# A minibinder against an ArsR family transcriptional regulator

Target, an ArsR family transcriptional regulator from a candidate division WOR-3 bacterium: MHIKIMPRMGDIFSALANPVRLKIITLLSRNERCVCEIAVAIKRERSVTSRYLASLAQVGLLKSRRKGKMVLYRLKDKRVLKLLSIGQDMIKNPVKRQREER

Starting binder, 73 residues: SKKEILKFVLKHYGKFEKLFKKDFKKPGKPSEKEVEKLFDEFVEDLKKAKSEEEKIARIFSFFGKLAELLESQ

Predicted structure:
């Protein structure tokens, strides 16, 4: 039985409205990673990193498993990568760079 | 123009909806004035972002506020 969270679209956007959380999602795009590895990559203490990971798991974006003494995290729903892609496309398309004349 | 801004915003919101269509309700029709105000604030806020992650986070912050507006309609 997977997590029974029924997130609203607003809850997902709010969870992703944080650059550190977005970096975590990017780090997990291809491979699961242990908490220590993620902490190094985001340049945060392990306890802070664990809180970020737990919050993302609570919204249903990540899941974890134990492997020996390590806790590994991975993307639960890879649709989050498509959300990132749309956001990235908006930066490239002229949200900011509308032909400011006119 | 206000209509171009609204069209642009709803187009991208529609892309997000497609990803999760089965998981949430159809939004209401937004006020052009309210969407324009949110968008103008977002554009100014976006100018302050320095990294790609900061820019994307602000985009998602904007769409979070938009989702709240649409759900309150």
């Amino acid at each position: 039985m997977h997590i029974k969270i029924m997130p609203r679209m607003g809850d997902i956007f709010s969870a992703l409205a944080n650059p550190v959380r977005l970096k975590i999602i990017t780090l997990l795009s291809r491979n699961e990673r242990c908490v220590c590895e993620i902490a190094v990559a985001i340049k945060r203490e392990r306890s802070v990193t664990s809180r970020y990971l737990a919050s993302l798991a609570q919204v249903g974006l990540l899941k974890s498993r134990r492997k020996g003494k390590m806790v590994l995290y991975r993307l639960k729903d890879k649709r989050v990568l498509k959300l990132l892609s749309i956001g990235q496309d908006m930066i490239k398309n002229p949200v900011k760079r509308q032909r400011e004349e006119r | 123009s206000k209509k171009e801004i609204l069209k642009f915003v709803l187009k991208h919101y529609g892309k997000f909806e497609k990803l999760f269509k089965k998981d949430f309700k159809k939004p209401g029709k937004p006020s052009e004035k309210e969407v324009e105000k949110l968008f103008d604030e977002f554009v100014e806020d976006l100018k302050k972002a320095k990294s790609e992650e900061e820019k994307i986070a602000r985009i998602f912050s904007f769409f979070g506020k938009l989702a709240e507006l649409l759900e309150s309609q």

The site was largely helical and hydrophobic. It took in the target's M9 to K23 and R79 to V95, with the charged R8, R79 and K82 alongside. The binder met it mainly with helices 1 and 3. Nothing was tested at the bench: all structures and all effects on binding were computed.

## The two contact helices

The first candidate carried L19I and I59L, which were predicted to make binding stronger. In binder helix 1, I19 lost a backbone hydrogen bond to the target's R79 but packed against that residue, as well as K82, L83 and I86. In helix 3, L59 kept the same target neighbours, G87, M90 and I91. A better fit of the reshaped side chains was plausible, though neither could be credited alone. This became the running best.

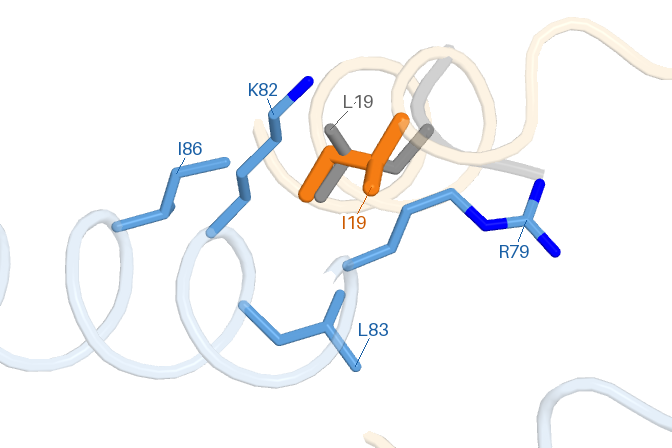
L19I beside the target's R79, K82, L83 and I86, with the old side chain gray, the new one orange and target residues blue. Dashes in these pictures mark polar contacts in a single prediction; only those that persist from model to model count as bonds in the text.

For the Y13L and F63L variant, the predicted strength of binding shrank. Both mutations replaced an aromatic ring with a smaller side chain. The binder's L13 left the target's M9 and only grazed its F13, while L63 no longer reached the target's M90. Thinner cover over these hydrophobic residues probably explained the drop.

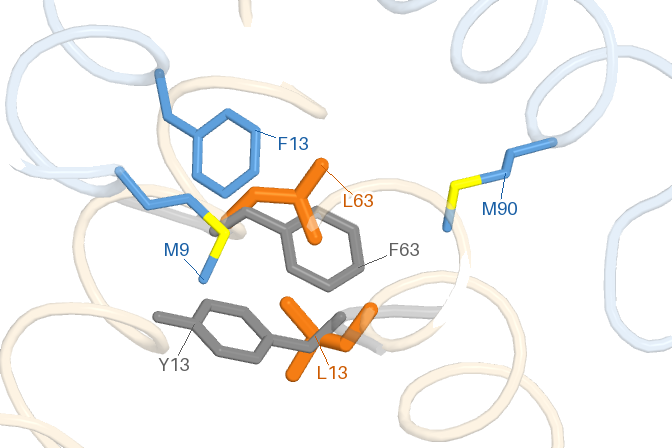
F63L and Y13L with the target's M9, F13 and M90.

Together, Y13L, V35I and I56L seemed not to matter for modelled binding. The binder's L56 added the target's L84, G87 and I91 to its contacts with L22 and Q88. Binder L13 kept only the target's M9, and position 35 in helix 2 stayed off the interface. A gain may have offset a loss, and none of the mutations was kept.

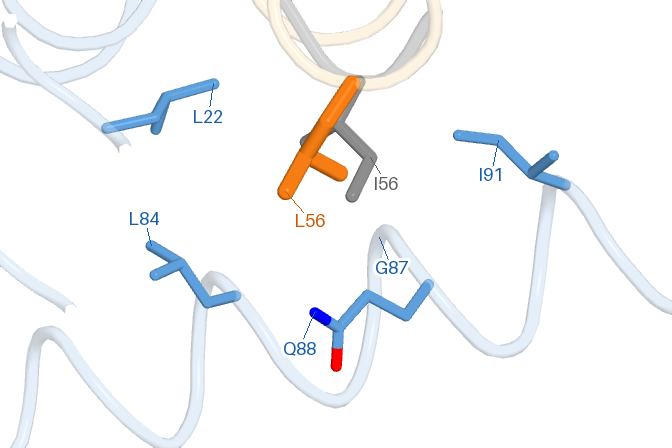
I56L among the target's L22, L84, G87, Q88 and I91.

## Along helix 3

In the A57L and F63V variant, the predicted interaction with the target was greatly weakened. The binder's A57 had sat against the target's A17, N18 and P19. Leucine also reached the target's L22, but may have crowded a close approach. Meanwhile binder V63 fell short of the target's M90.

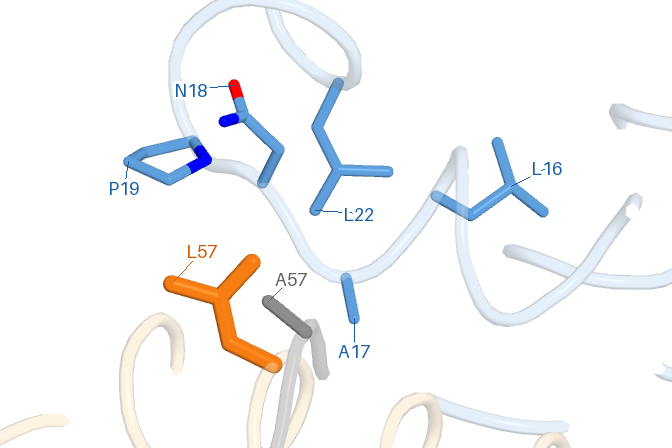
A57L against the target's L16, A17, N18, P19 and L22.

By prediction, E54A and L59V would leave binding about the same. The binder's A54 only brushed the target's P19, and V59 drew back from the target's G87, M90 and I91. The looser contacts did not explain the unchanged outcome, and the running best stood.

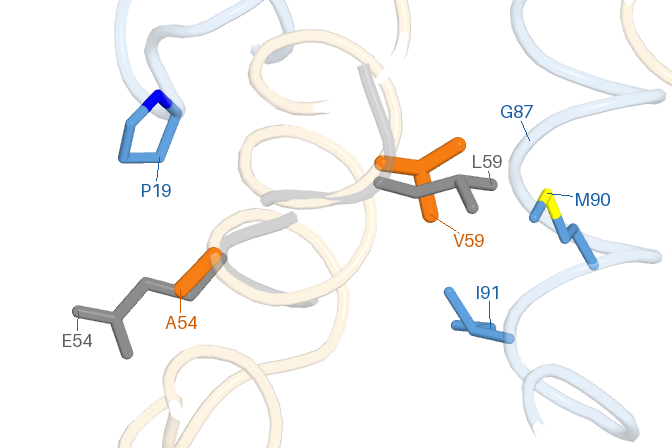
L59V and E54A with the target's P19, G87, M90 and I91.

With F39A and F60L, computed binding strength fell. The binder's F60 had lain among the target's F13, L16, A17, L22, L83 and L84, and leucine missed L84. Binder F39 had only skimmed the target's R97, but removing its ring could have loosened the binder's own fold. Either might have been responsible.

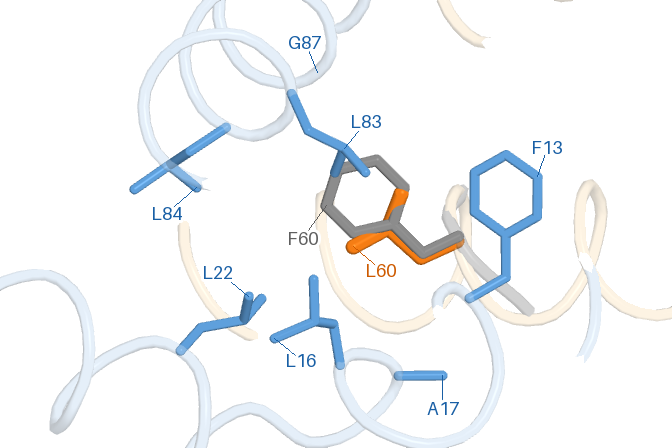
F60L among the target's F13, L16, A17, L22, L83, L84 and G87.

The pair I19Y and A57T appeared to hurt binding in the model. Binder Y19 made a backbone hydrogen bond to the target's R79 but stopped packing against R79 and L83. Binder T57, like leucine before it, extended to the target's L22. Both positions may have had little use for extra bulk.

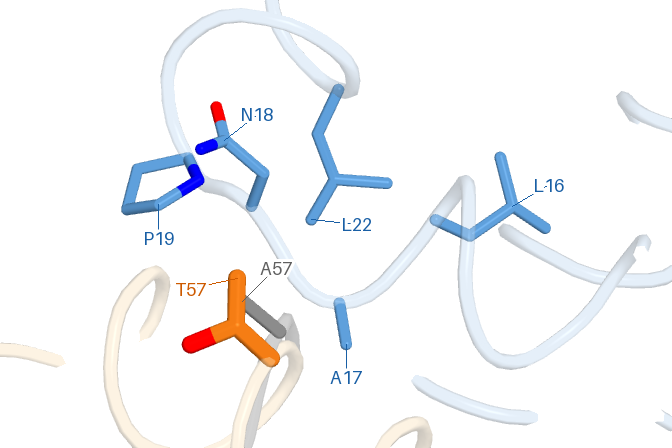
A57T against the target's L16, A17, N18, P19 and L22.

In the E53L and F60N variant, the modelled interaction was preserved. Binder N60 gave up the target's L22, L83 and L84 but hydrogen-bonded to the backbone of the target's L16. Binder L53 added the target's K23 to its contact with P19. These gains may have made up for the lost ring, so shrinking position 60 was not always costly. Neither mutation was carried forward.

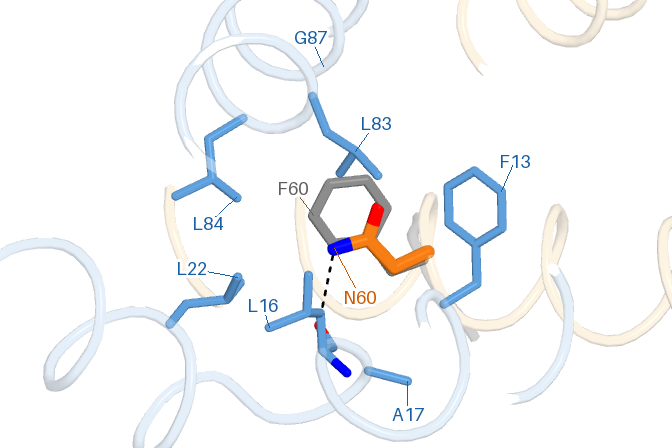
F60N among the target's F13, L16, A17, L22, L83, L84 and G87.

## Helix 1 and the adjoining loop

F8L with F20Y was expected to make no real difference to binding. The binder's L8 lost the target's M90 and R97. Binder Y20 kept its packing on the target's M9, I12, R79 and L83, and traded a backbone hydrogen bond to R79 for a hydrogen bond to D77, an acid well suited to a tyrosine hydroxyl. The running best was unchanged.

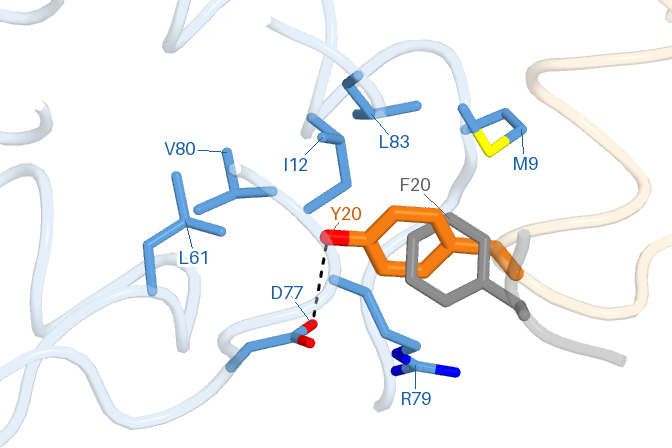
F20Y with the target's M9, I12, L61, D77, R79, V80 and L83.

For F16P, S61A and F63L together, predicted binding strength dropped sharply. The binder's F16 had covered the target's F13, L83, I86 and M90, whereas proline made no lasting contact and the binder shifted on the target. Proline lacks the amide hydrogen that a helix relies on, making it the likeliest cause. However, binder L63 also lost the target's M90. Position 61 only grazed the target's A17 either way.

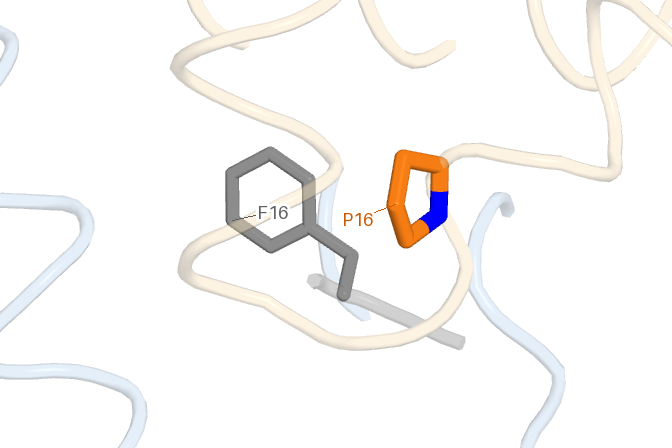
F16P, with the old binder laid onto the new pose and no target residue close enough to be drawn.

The combination of F8S, I19D and E71F seemed to hurt computed binding badly. Binder D19 formed a salt bridge with the target's K82 and a backbone hydrogen bond to R79, but lost the packing isoleucine had provided. Binder S8 left the target's M90 and R97, and F71 gave up the salt bridge to the target's R8. The new polar bonds apparently could not repay these losses.

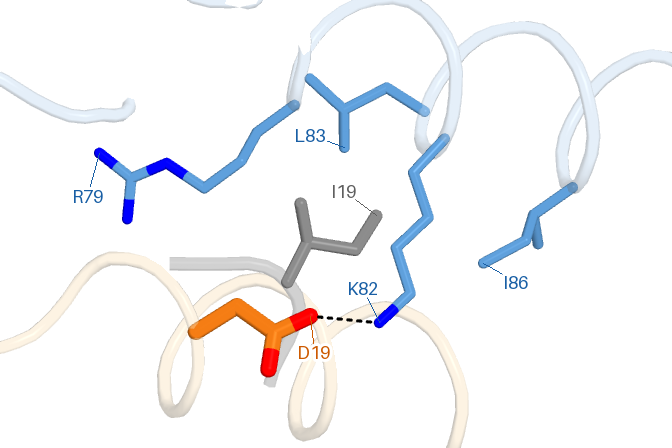
I19D beside the target's R79, K82, L83 and I86.

In the K22D and V43L variant, the predicted interaction was weakened. The binder's loop residue K22 had merely brushed the target's M6, and neither new side chain held a target contact. Binder I19 slipped off the target's L83 and I86, which suggested an indirect effect whose origin was unclear.

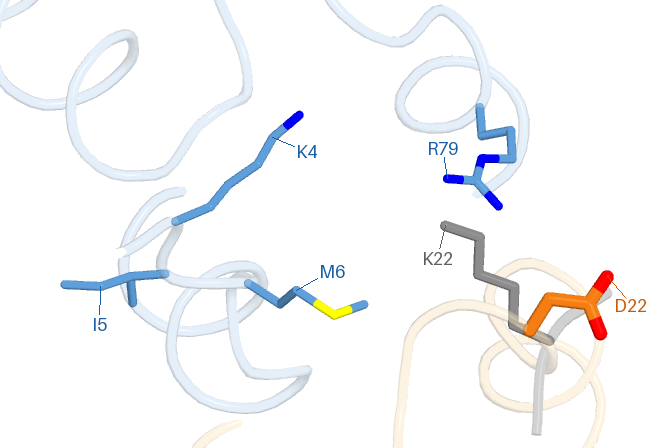
K22D near the target's K4, I5, M6 and R79.

According to the model, E4Q, F16Y and A67Q would make binding much weaker. Binder Y16 hydrogen-bonded to the backbone of the target's L83 but lost M90, and its hydroxyl may have sat poorly in such hydrophobic surroundings. Binder Q67 put a larger, polar group against the target's M9 and G10, while Q4 lost only a faint touch on the target's E100. No single cause was isolated.

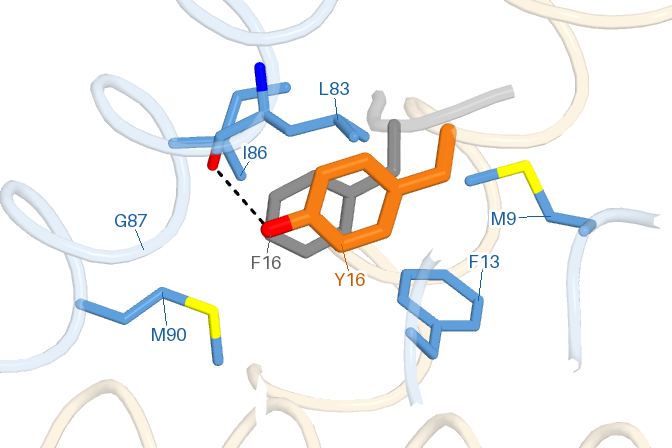
F16Y among the target's M9, F13, L83, I86, G87 and M90.

## Around the target's R79 and M90

For the I19V, I56L and S61K variant, the predicted strength of binding grew. Binder V19 packed against the target's R79, K82 and L83 and regained the backbone hydrogen bond to R79, while binder K15 took over the target's I86. Binder L56 again spread across the target's L22, L84, G87, Q88 and I91, and K61 hardly met its A17. Better packing at 19 or 56 was the likely source, and all three mutations entered the running best.

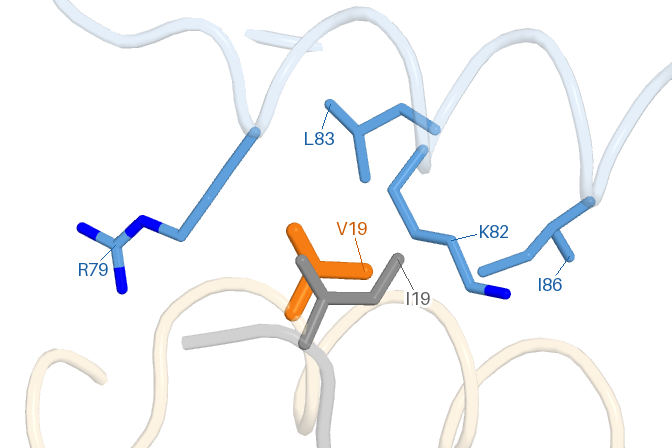
I19V beside the target's R79, K82, L83 and I86.

F24L and F63M seemed to have little bearing on predicted binding. Unlike leucine or valine, methionine at binder position 63 reached both the target's F13 and M90, presumably through its length. Binder L24 let go of the target's P7, R8, M9 and I12 at no evident cost. The candidate was not adopted.

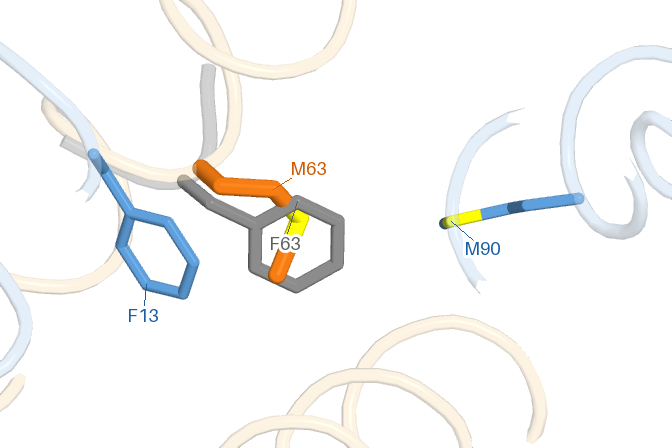
F63M with the target's F13 and M90.

In the D23L, E54D and E68K variant, the computed interaction was maintained. In the binder's loop, L23 packed on the target's P7 and M9 and made a backbone-to-backbone hydrogen bond with M9. Binder D54 eased away from the target's P19, and K68 just touched the target's S14. The added loop contacts brought no net gain, so the running best stayed.

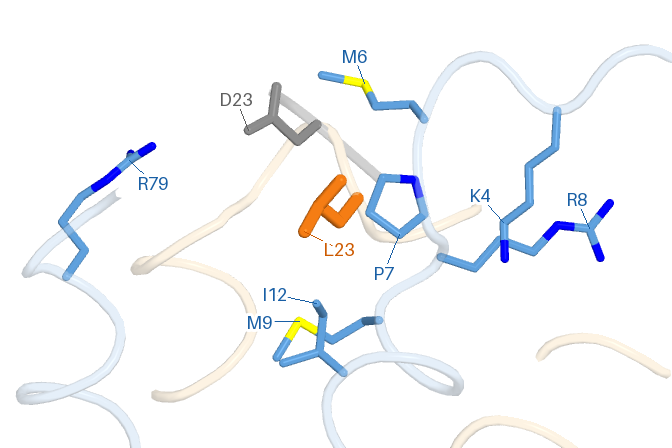
D23L near the target's K4, M6, P7, R8, M9, I12 and R79.

L56I and F63Q were predicted to make binding weaker. Returning to isoleucine at binder position 56 lost the target's L84, G87 and I91, and the polar Q63 lost the target's M90. Both losses matched earlier patterns, though their shares could not be separated.

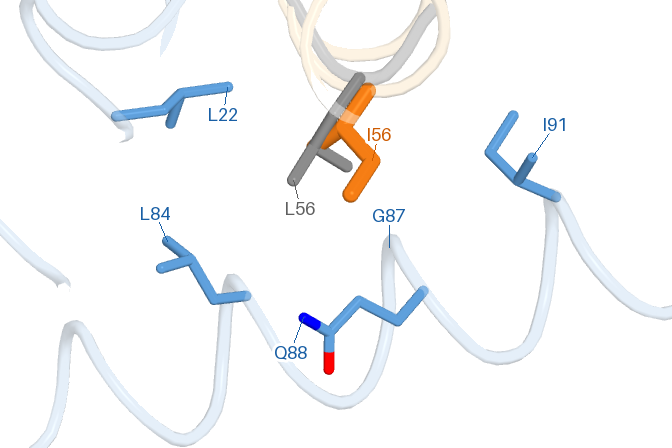
L56I among the target's L22, L84, G87, Q88 and I91.

## The whole interface

The best design was the candidate made with I19V, I56L and S61K. It differed from the start by L19V, I56L, I59L and S61K, had a confidently modelled interface, and was predicted to bind far better.

Final sequence: SKKEILKFVLKHYGKFEKVFKKDFKKPGKPSEKEVEKLFDEFVEDLKKAKSEEEKLARLFKFFGKLAELLESQ

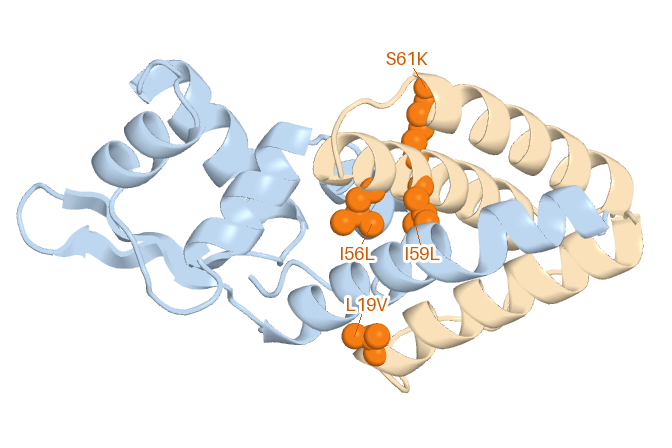
The final complex, with the target pale blue, the binder pale orange and the side chains that differ from the start as orange spheres.

The predictions favored hydrophobic cover over the target's F13, L83, I86 and M90, with phenylalanine at binder position 16 and a side chain at 63, phenylalanine or methionine, that reached M90. They favored a compact branched residue at binder 19, leucine at 56 against the target's L84 to I91, and alanine at 57 beside the target's A17 to P19. Since mutations came in groups, these preferences remained inferences.

Binder F20, L59 and F60 also carried the interface, although tyrosine, valine and asparagine respectively were tolerated there alongside other changes. The predictions argued against proline or tyrosine at 16, tyrosine or aspartate at 19, added bulk at 57, and short or polar residues at 63. New hydrogen bonds and salt bridges were no reliable substitute for close packing.